An arginine at the end of a helix, just ahead of a loop with two consecutive glycines, is the most distinctive residue of this site on a bacterial DNA-binding protein. Beside it lie several leucines and the largely nonpolar start of the chain. The binder is a 122-residue nanobody, numbered sequentially rather than by an antibody scheme. All structures and effects on binding here come from prediction, so they are plausible estimates and not measurements.

Target sequence: MSIPESVFTRLSAELPPVVARAAVPRLLGGLISAGTLANEDSAGTGPAGRFYLGKKAAYEREALVAWLRDRLSASKKAKPGRREAA

Starting nanobody: QVQLAESGGGLVQAGGSLRLSCAASGRADEIYGEGWFRQAPGKERDFVAGIFIEIRLTYYADSVKGRFTITRDNYKNTLYLQMDSLKPEDTAVYYCKGSRSSDNDDDGADVWGQGTLVTVSS

At the outset, the nanobody's CDR1 lays Y32 over the target's P25 to G30 stretch, which includes that arginine, R26. CDR2 spans the surface from the target's I3 to L31, while CDR3 reaches the target's G30 through S99. Every edit is made in the nanobody, and each mutant is compared with the running best, initially this starting design.

## Mutant 1: I55N and Y59L

With I55N and Y59L together, the design ranks far worse. Both sit in CDR2, where I55 grazes the target's L11, E14 and L27, and Y59 rests on its I3, P4 and V7. The mutant has no reliable pose. Added polarity at 55 or the missing ring at 59 could be responsible, and this pair cannot separate them.

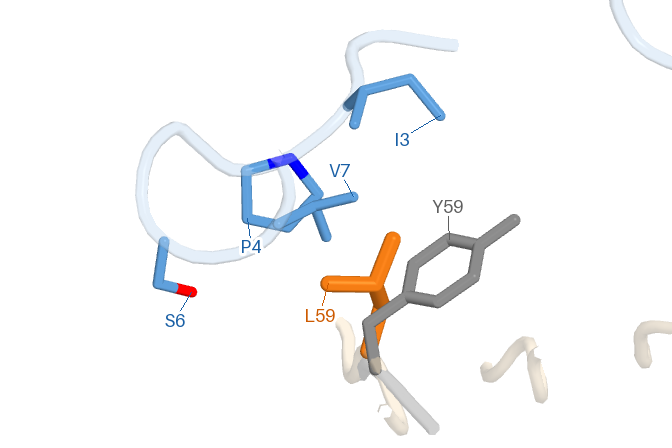
Y59L laid onto the earlier pose near target I3, P4 and V7, with the old side chain gray, the new one orange and target residues blue. Dashes in these pictures mark polar contacts in a single prediction; the text goes by what most predictions agree on, which may be fewer bonds.

## Mutant 2: F52L

F52L is predicted to be harmful. In CDR2, the phenylalanine covers the target's L11, L28, G29 and L31, whereas leucine keeps only L28. With these neighbors and in this pose, the smaller side chain seems to leave much of a nonpolar patch uncovered.

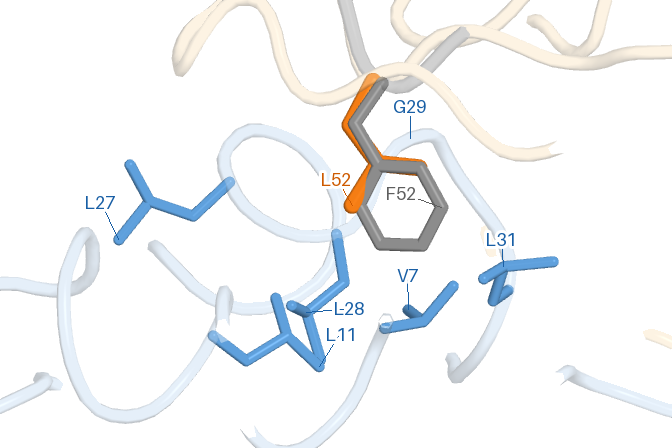
F52L beside target L11, L28, G29 and L31.

## Mutant 3: Y32L, F52Y and L57Y

Combining Y32L, F52Y and L57Y brings a large predicted loss. The original Y32 lies on the target's P25, R26, G29 and G30, and L57 in CDR2 lies on its V7, R10 and L11. The edits remove a ring from CDR1, add a hydroxyl at the nonpolar patch under 52 and enlarge 57. No convincing complex emerges, and the blame cannot be divided.

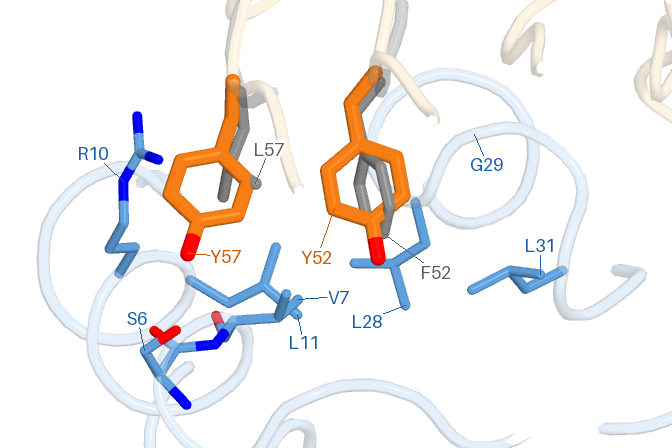
F52Y and L57Y laid onto the earlier pose, near target V7, R10, L11, L28 and L31.

## Mutant 4: E54V

E54V sends computed binding sharply down. The CDR2 glutamate packs against the target's R26 and forms a salt bridge with it. Valine is shorter and uncharged, and the mutant's placement becomes uncertain. Since this is a single edit, it is reasonable to infer that the charge pair helps anchor the nanobody.

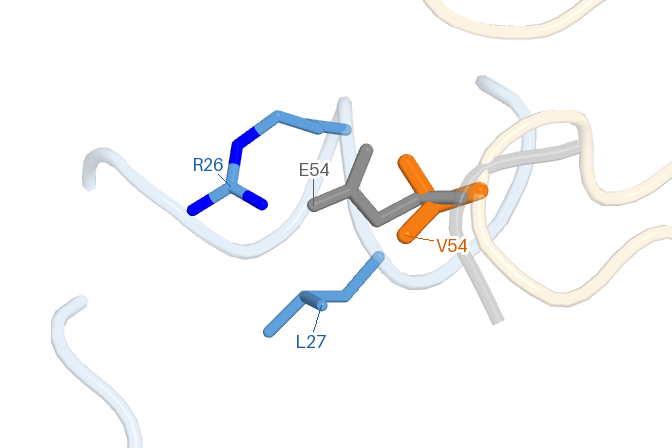
E54V next to target R26 and L27.

## Mutant 5: Y32V and Y59N

The pairing of Y32V with Y59N ranks far worse and yields no dependable pose. One tyrosine normally covers the target's P25 to G30 stretch, the other its I3, P4 and V7. Flat rings suit proline and exposed glycine backbone, and neither small replacement offers such a face, though their separate costs are unknown.

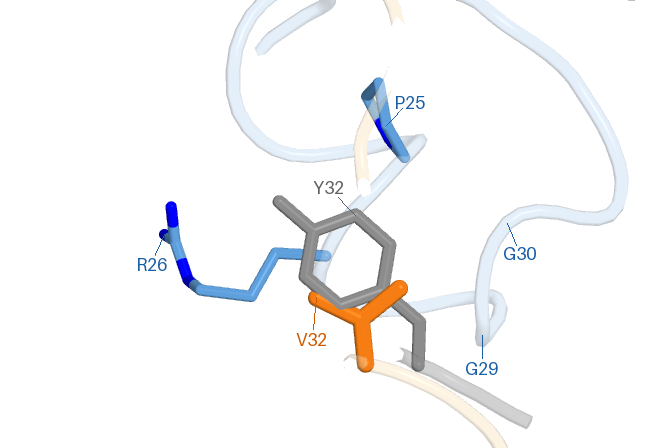
Y32V by target P25, R26, G29 and G30.

## Mutant 6: S99P

S99P is expected to reduce affinity greatly. The serine, at the start of CDR3, sits against the target's G30, and with proline the complex cannot be placed with confidence. Proline removes a backbone NH and restricts the chain, so the cause may be a distorted loop more than the loss of a small contact.

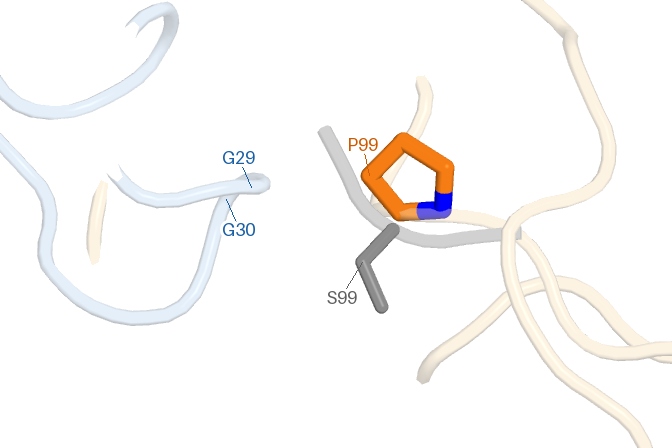
S99P laid onto the earlier pose beside target G29 and G30.

## Mutant 7: R100Y

For R100Y the predicted loss is again large. This CDR3 arginine only brushes the target's G30, yet the tyrosine version finds no trustworthy pose. So light a contact does not explain the result. An effect on loop shape or charge is possible.

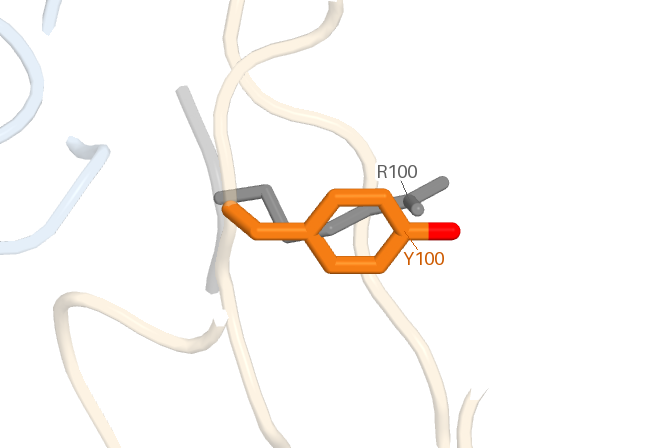
R100Y, with no target residue near enough to be drawn.

## Mutant 8: I55D

I55D ranks far below the running best. Isoleucine makes only glancing contact with the target's L11, E14 and L27, but aspartate leaves the pose unresolved. A carboxylate is probably unwelcome between leucines and close to another acid. Even a lightly engaged position can apparently be sensitive to charge.

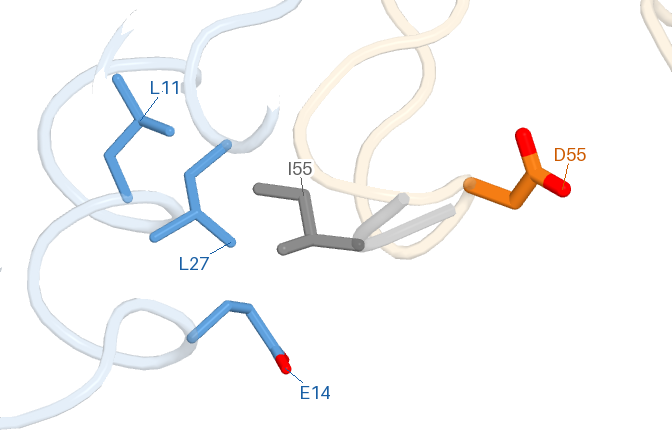
I55D near target L11, E14 and L27.

## Mutant 9: F52L and L57H

Computed binding falls steeply with F52L and L57H, and no clear binding mode remains. F52L alone costs less and keeps a pose, so histidine appears to add to the damage. Its polar ring may be a poor substitute for leucine against the target's V7, L11 and the stalk of R10.

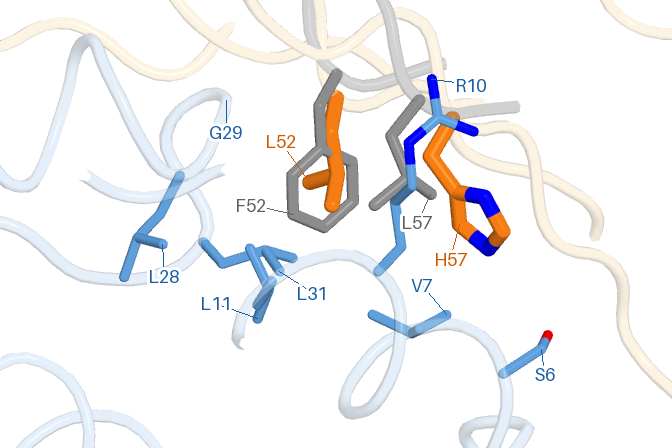
F52L and L57H among target V7, R10, L11, L28, G29 and L31.

## Mutant 10: Y32F and L57P

Y32F with L57P is predicted to be very harmful, and the model cannot settle on a complex. Phenylalanine retains the ring that lies over the target's P25 and R26, while proline shortens the side chain facing its V7, R10 and L11 and constrains the CDR2 backbone. Proline is the likelier culprit, but the tyrosine hydroxyl is not tested separately.

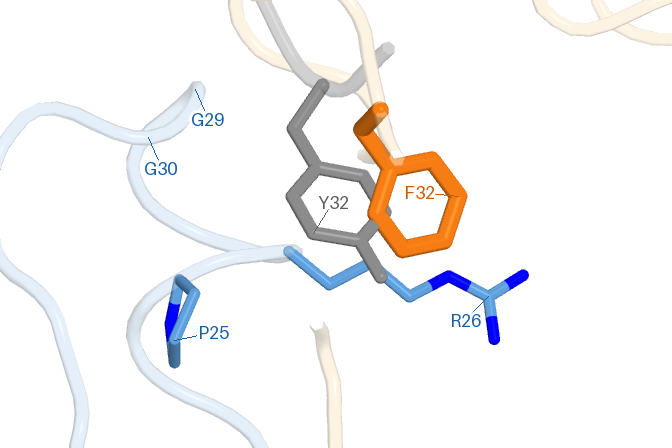
Y32F against target P25, R26, G29 and G30.

## Mutant 11: G33S

G33S produces a large drop in computed binding. The CDR1 glycine makes a backbone-to-backbone hydrogen bond with the target's G29. Serine instead bonds to that backbone through its side chain and packs against the residue. Those contacts look reasonable, but the ranking suggests that the close approach of two main chains, which glycine permits, is worth more.

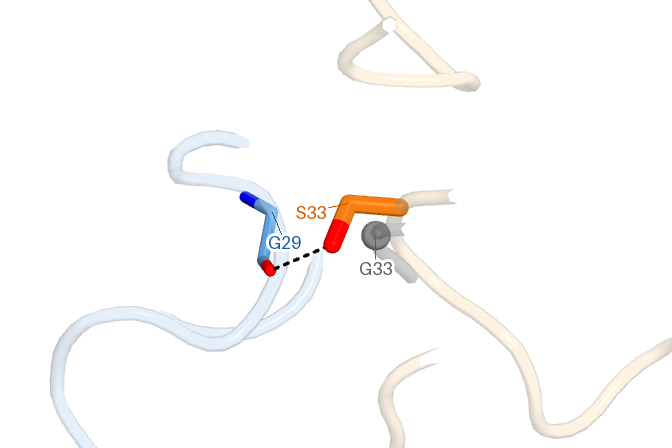
G33S facing target G29.

## Mutant 12: E30R, D106Y and G108I

The combination of E30R, D106Y and G108I ranks better, and all three edits enter the running best. None of the original residues has a lasting contact with the target, and neither does the new arginine in CDR1.

The pose shifts, and CDR3 engages. The backbone of Y106 hydrogen-bonds to the target's S33 and to the backbone of its G35, against which the residue also packs. I108 settles on the target's G30 and S33. The unedited D105 now touches the target's P25 and forms a main-chain hydrogen bond with its A34. This wider interface plausibly explains the predicted gain, although no single edit can be credited.

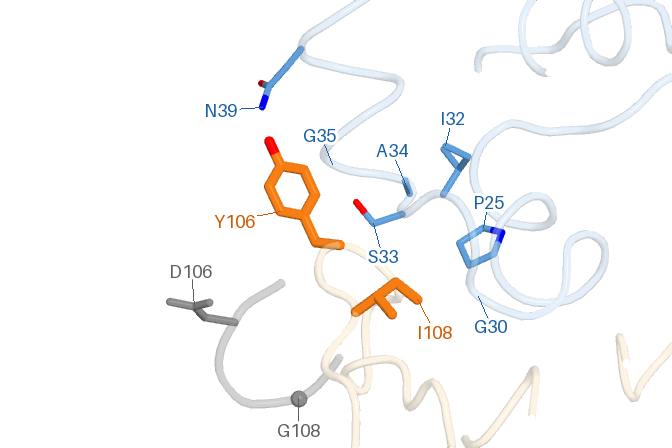
D106Y and G108I near target G30, S33, A34 and G35, with the old binder laid onto the new pose.

## Mutant 13: F52L and L57I

F52L together with L57I is expected to enhance affinity, and both are carried forward. Leucine at 52 gives up the target's V7 and L11 but holds L28, G29 and L31. Isoleucine at 57 meets the target's V7, R10 and L11, just as leucine does.

The contacts alone do not explain the improvement. Still, L52 keeps more of its patch here than in mutant 2, so the shifted pose or the new neighbor may accommodate it better. An edit's value evidently depends on its background.

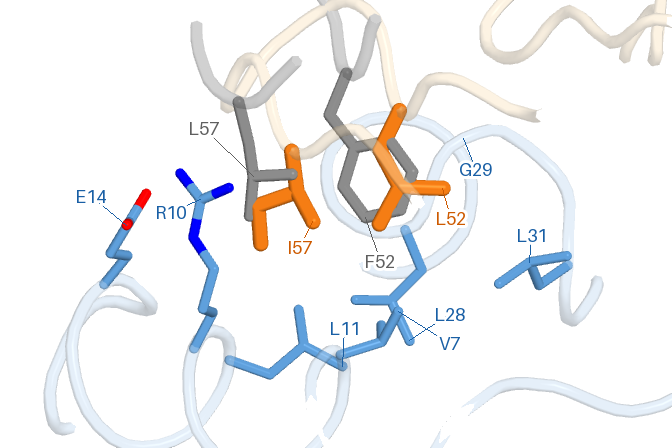
F52L and L57I alongside target V7, R10, L11, L28, G29 and L31.

## Mutant 14: I108Y

I108Y carries a heavy predicted loss. Tyrosine keeps the packing on the target's G30 and S33 and adds a hydrogen bond to the G30 backbone, while the nanobody's Y106 gains the target's A34. Elsewhere, however, the nanobody's G33 loses its main-chain bond to the target's G29, L52 loses G29 too, and Y32 leaves P25. The bulkier ring seems to win local contacts by loosening the center of the interface.

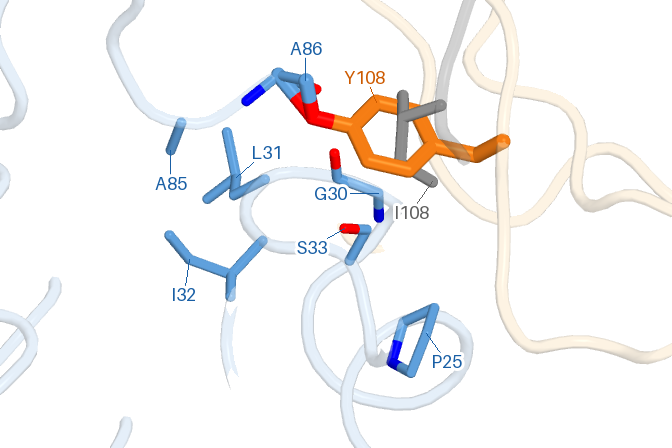
I108Y near target P25, G30, L31 and S33.

## Mutant 15: Y59L

On its own, Y59L ranks far worse. Tyrosine spans the target's I3, P4 and V7, but leucine reaches only V7, and the pose moves. A broad ring is probably needed to hold the target's N-terminal segment, which could also account for some of the losses in mutants 1 and 5.

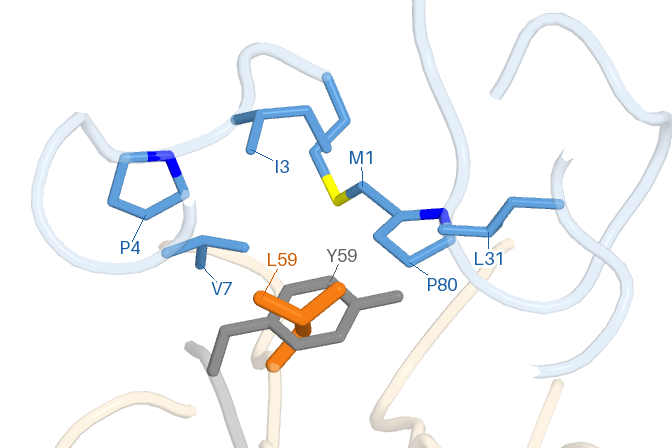
Y59L by target I3, P4 and V7.

## Mutant 16: I55L

I55L is predicted to be helpful and joins the running best. By now the isoleucine packs on the target's L15, and leucine keeps that contact while adding L27. Branching farther from the backbone apparently lets it reach both. A preference for nonpolar contact here also fits the poor showing of aspartate and of the mutant containing asparagine.

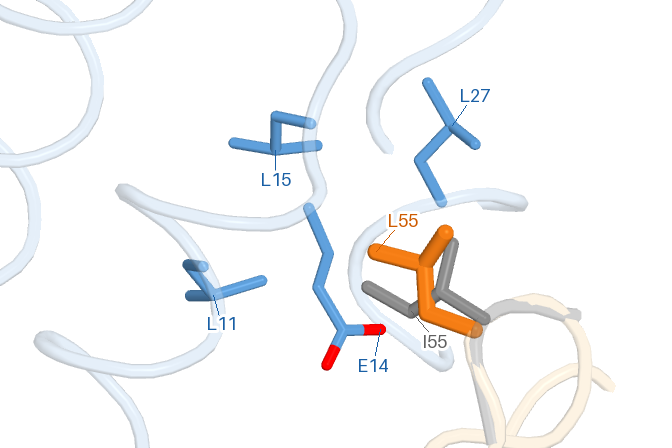
I55L amid target L11, E14, L15 and L27.

## Mutant 17: Y106M

Y106M is predicted to be harmless but brings no gain, so tyrosine stays. Methionine preserves the hydrogen bonds to the target's S33 and G35 and the packing on G35. Both bonds use the nanobody's backbone, which probably explains why the ring is dispensable.

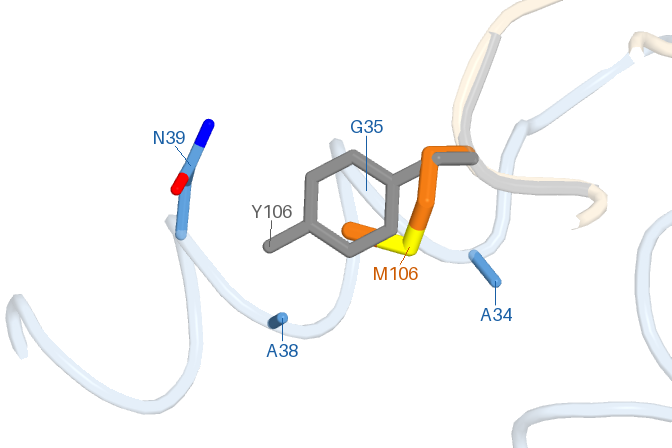
Y106M next to target A34, G35, A38 and N39.

## Mutant 18: Y59W

With Y59W, computed binding is essentially unchanged, and the edit is not retained. Tryptophan covers the target's I3, P4 and V7 and extends to M1. A large aromatic face appears sufficient, with little reward for reaching the presumably mobile end of the chain.

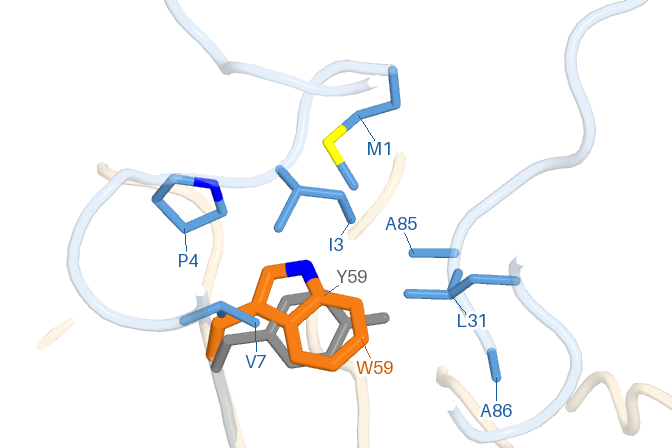
Y59W over target M1, I3, P4 and V7.

## Mutant 19: L52F and Y59F

Making L52F and Y59F together gives a predicted loss, leaving the running best in place. F52 adds the target's V7, L11 and A86 to the patch that leucine covers, and the nanobody's S99 regains the target's G30. Meanwhile, F59 holds the target's P4 and V7 but loses I3. That loss or crowding around 52 might be responsible. Either way, a wider set of contacts does not ensure a better rank.

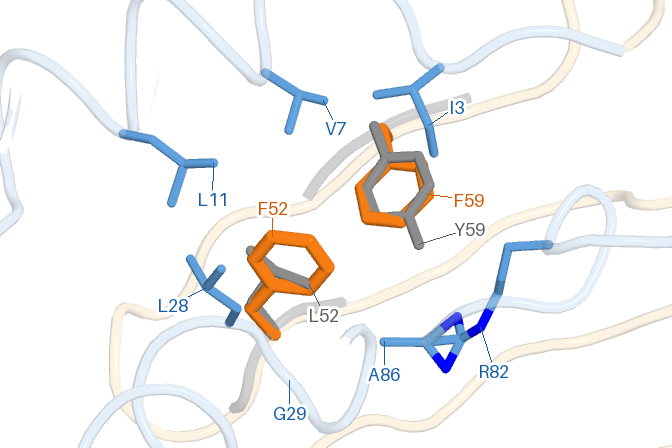
L52F and Y59F near target I3, V7, L11, L28, G29 and A86.

## The resulting design

The overall best is mutant 16, carrying E30R, F52L, I55L, L57I, D106Y and G108I. It ranks far better than the start, and its interface is predicted with confidence.

Final nanobody: QVQLAESGGGLVQAGGSLRLSCAASGRADRIYGEGWFRQAPGKERDFVAGILIELRITYYADSVKGRFTITRDNYKNTLYLQMDSLKPEDTAVYYCKGSRSSDNDYDIADVWGQGTLVTVSS

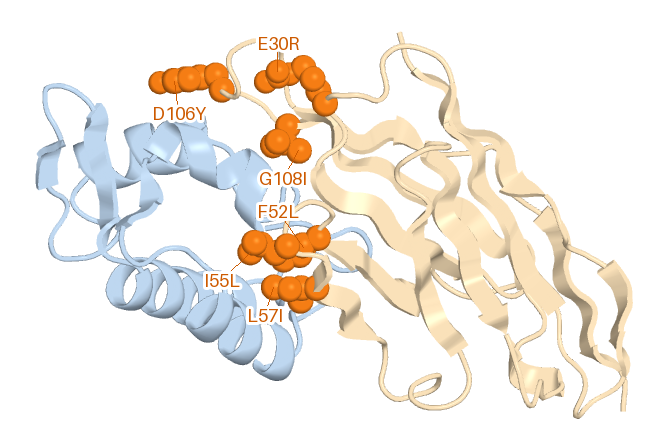
The whole final complex, with the target pale blue, the nanobody pale orange and side chains that differ from the start as orange spheres.

## What this target wants

At the center, the predictions favor glycine at nanobody position 33, bonded backbone to backbone with the target's G29, and glutamate at 54, paired with its R26. Tyrosine at 32 covers the target's P25, R26 and G29, although its replacements are only tested alongside other edits.

Across CDR2, they favor aliphatic side chains on the target's nonpolar surface: leucine at 55 against L15 and L27, and leucine at 52 over L28, G29 and L31, provided it comes with isoleucine at 57 and the remodelled CDR3 contacts. Position 59 does best with tyrosine or tryptophan over the target's I3, P4 and V7, with framework F47 meeting M1 nearby.

In CDR3, the favored arrangement has the backbones of 105 and 106 bonding to the target's S33 to G35 stretch, with tyrosine or methionine at 106 and isoleucine at 108.

The predictions argue against a side chain at 33, loss of the acid at 54, an acid at 55, leucine at 59, proline at 99, and tyrosine at 100 or 108. Polar rings or proline at 57 are also suspect, on evidence from combined edits. Above all, they disfavor new contacts that come at the expense of the close fit around the target's G29.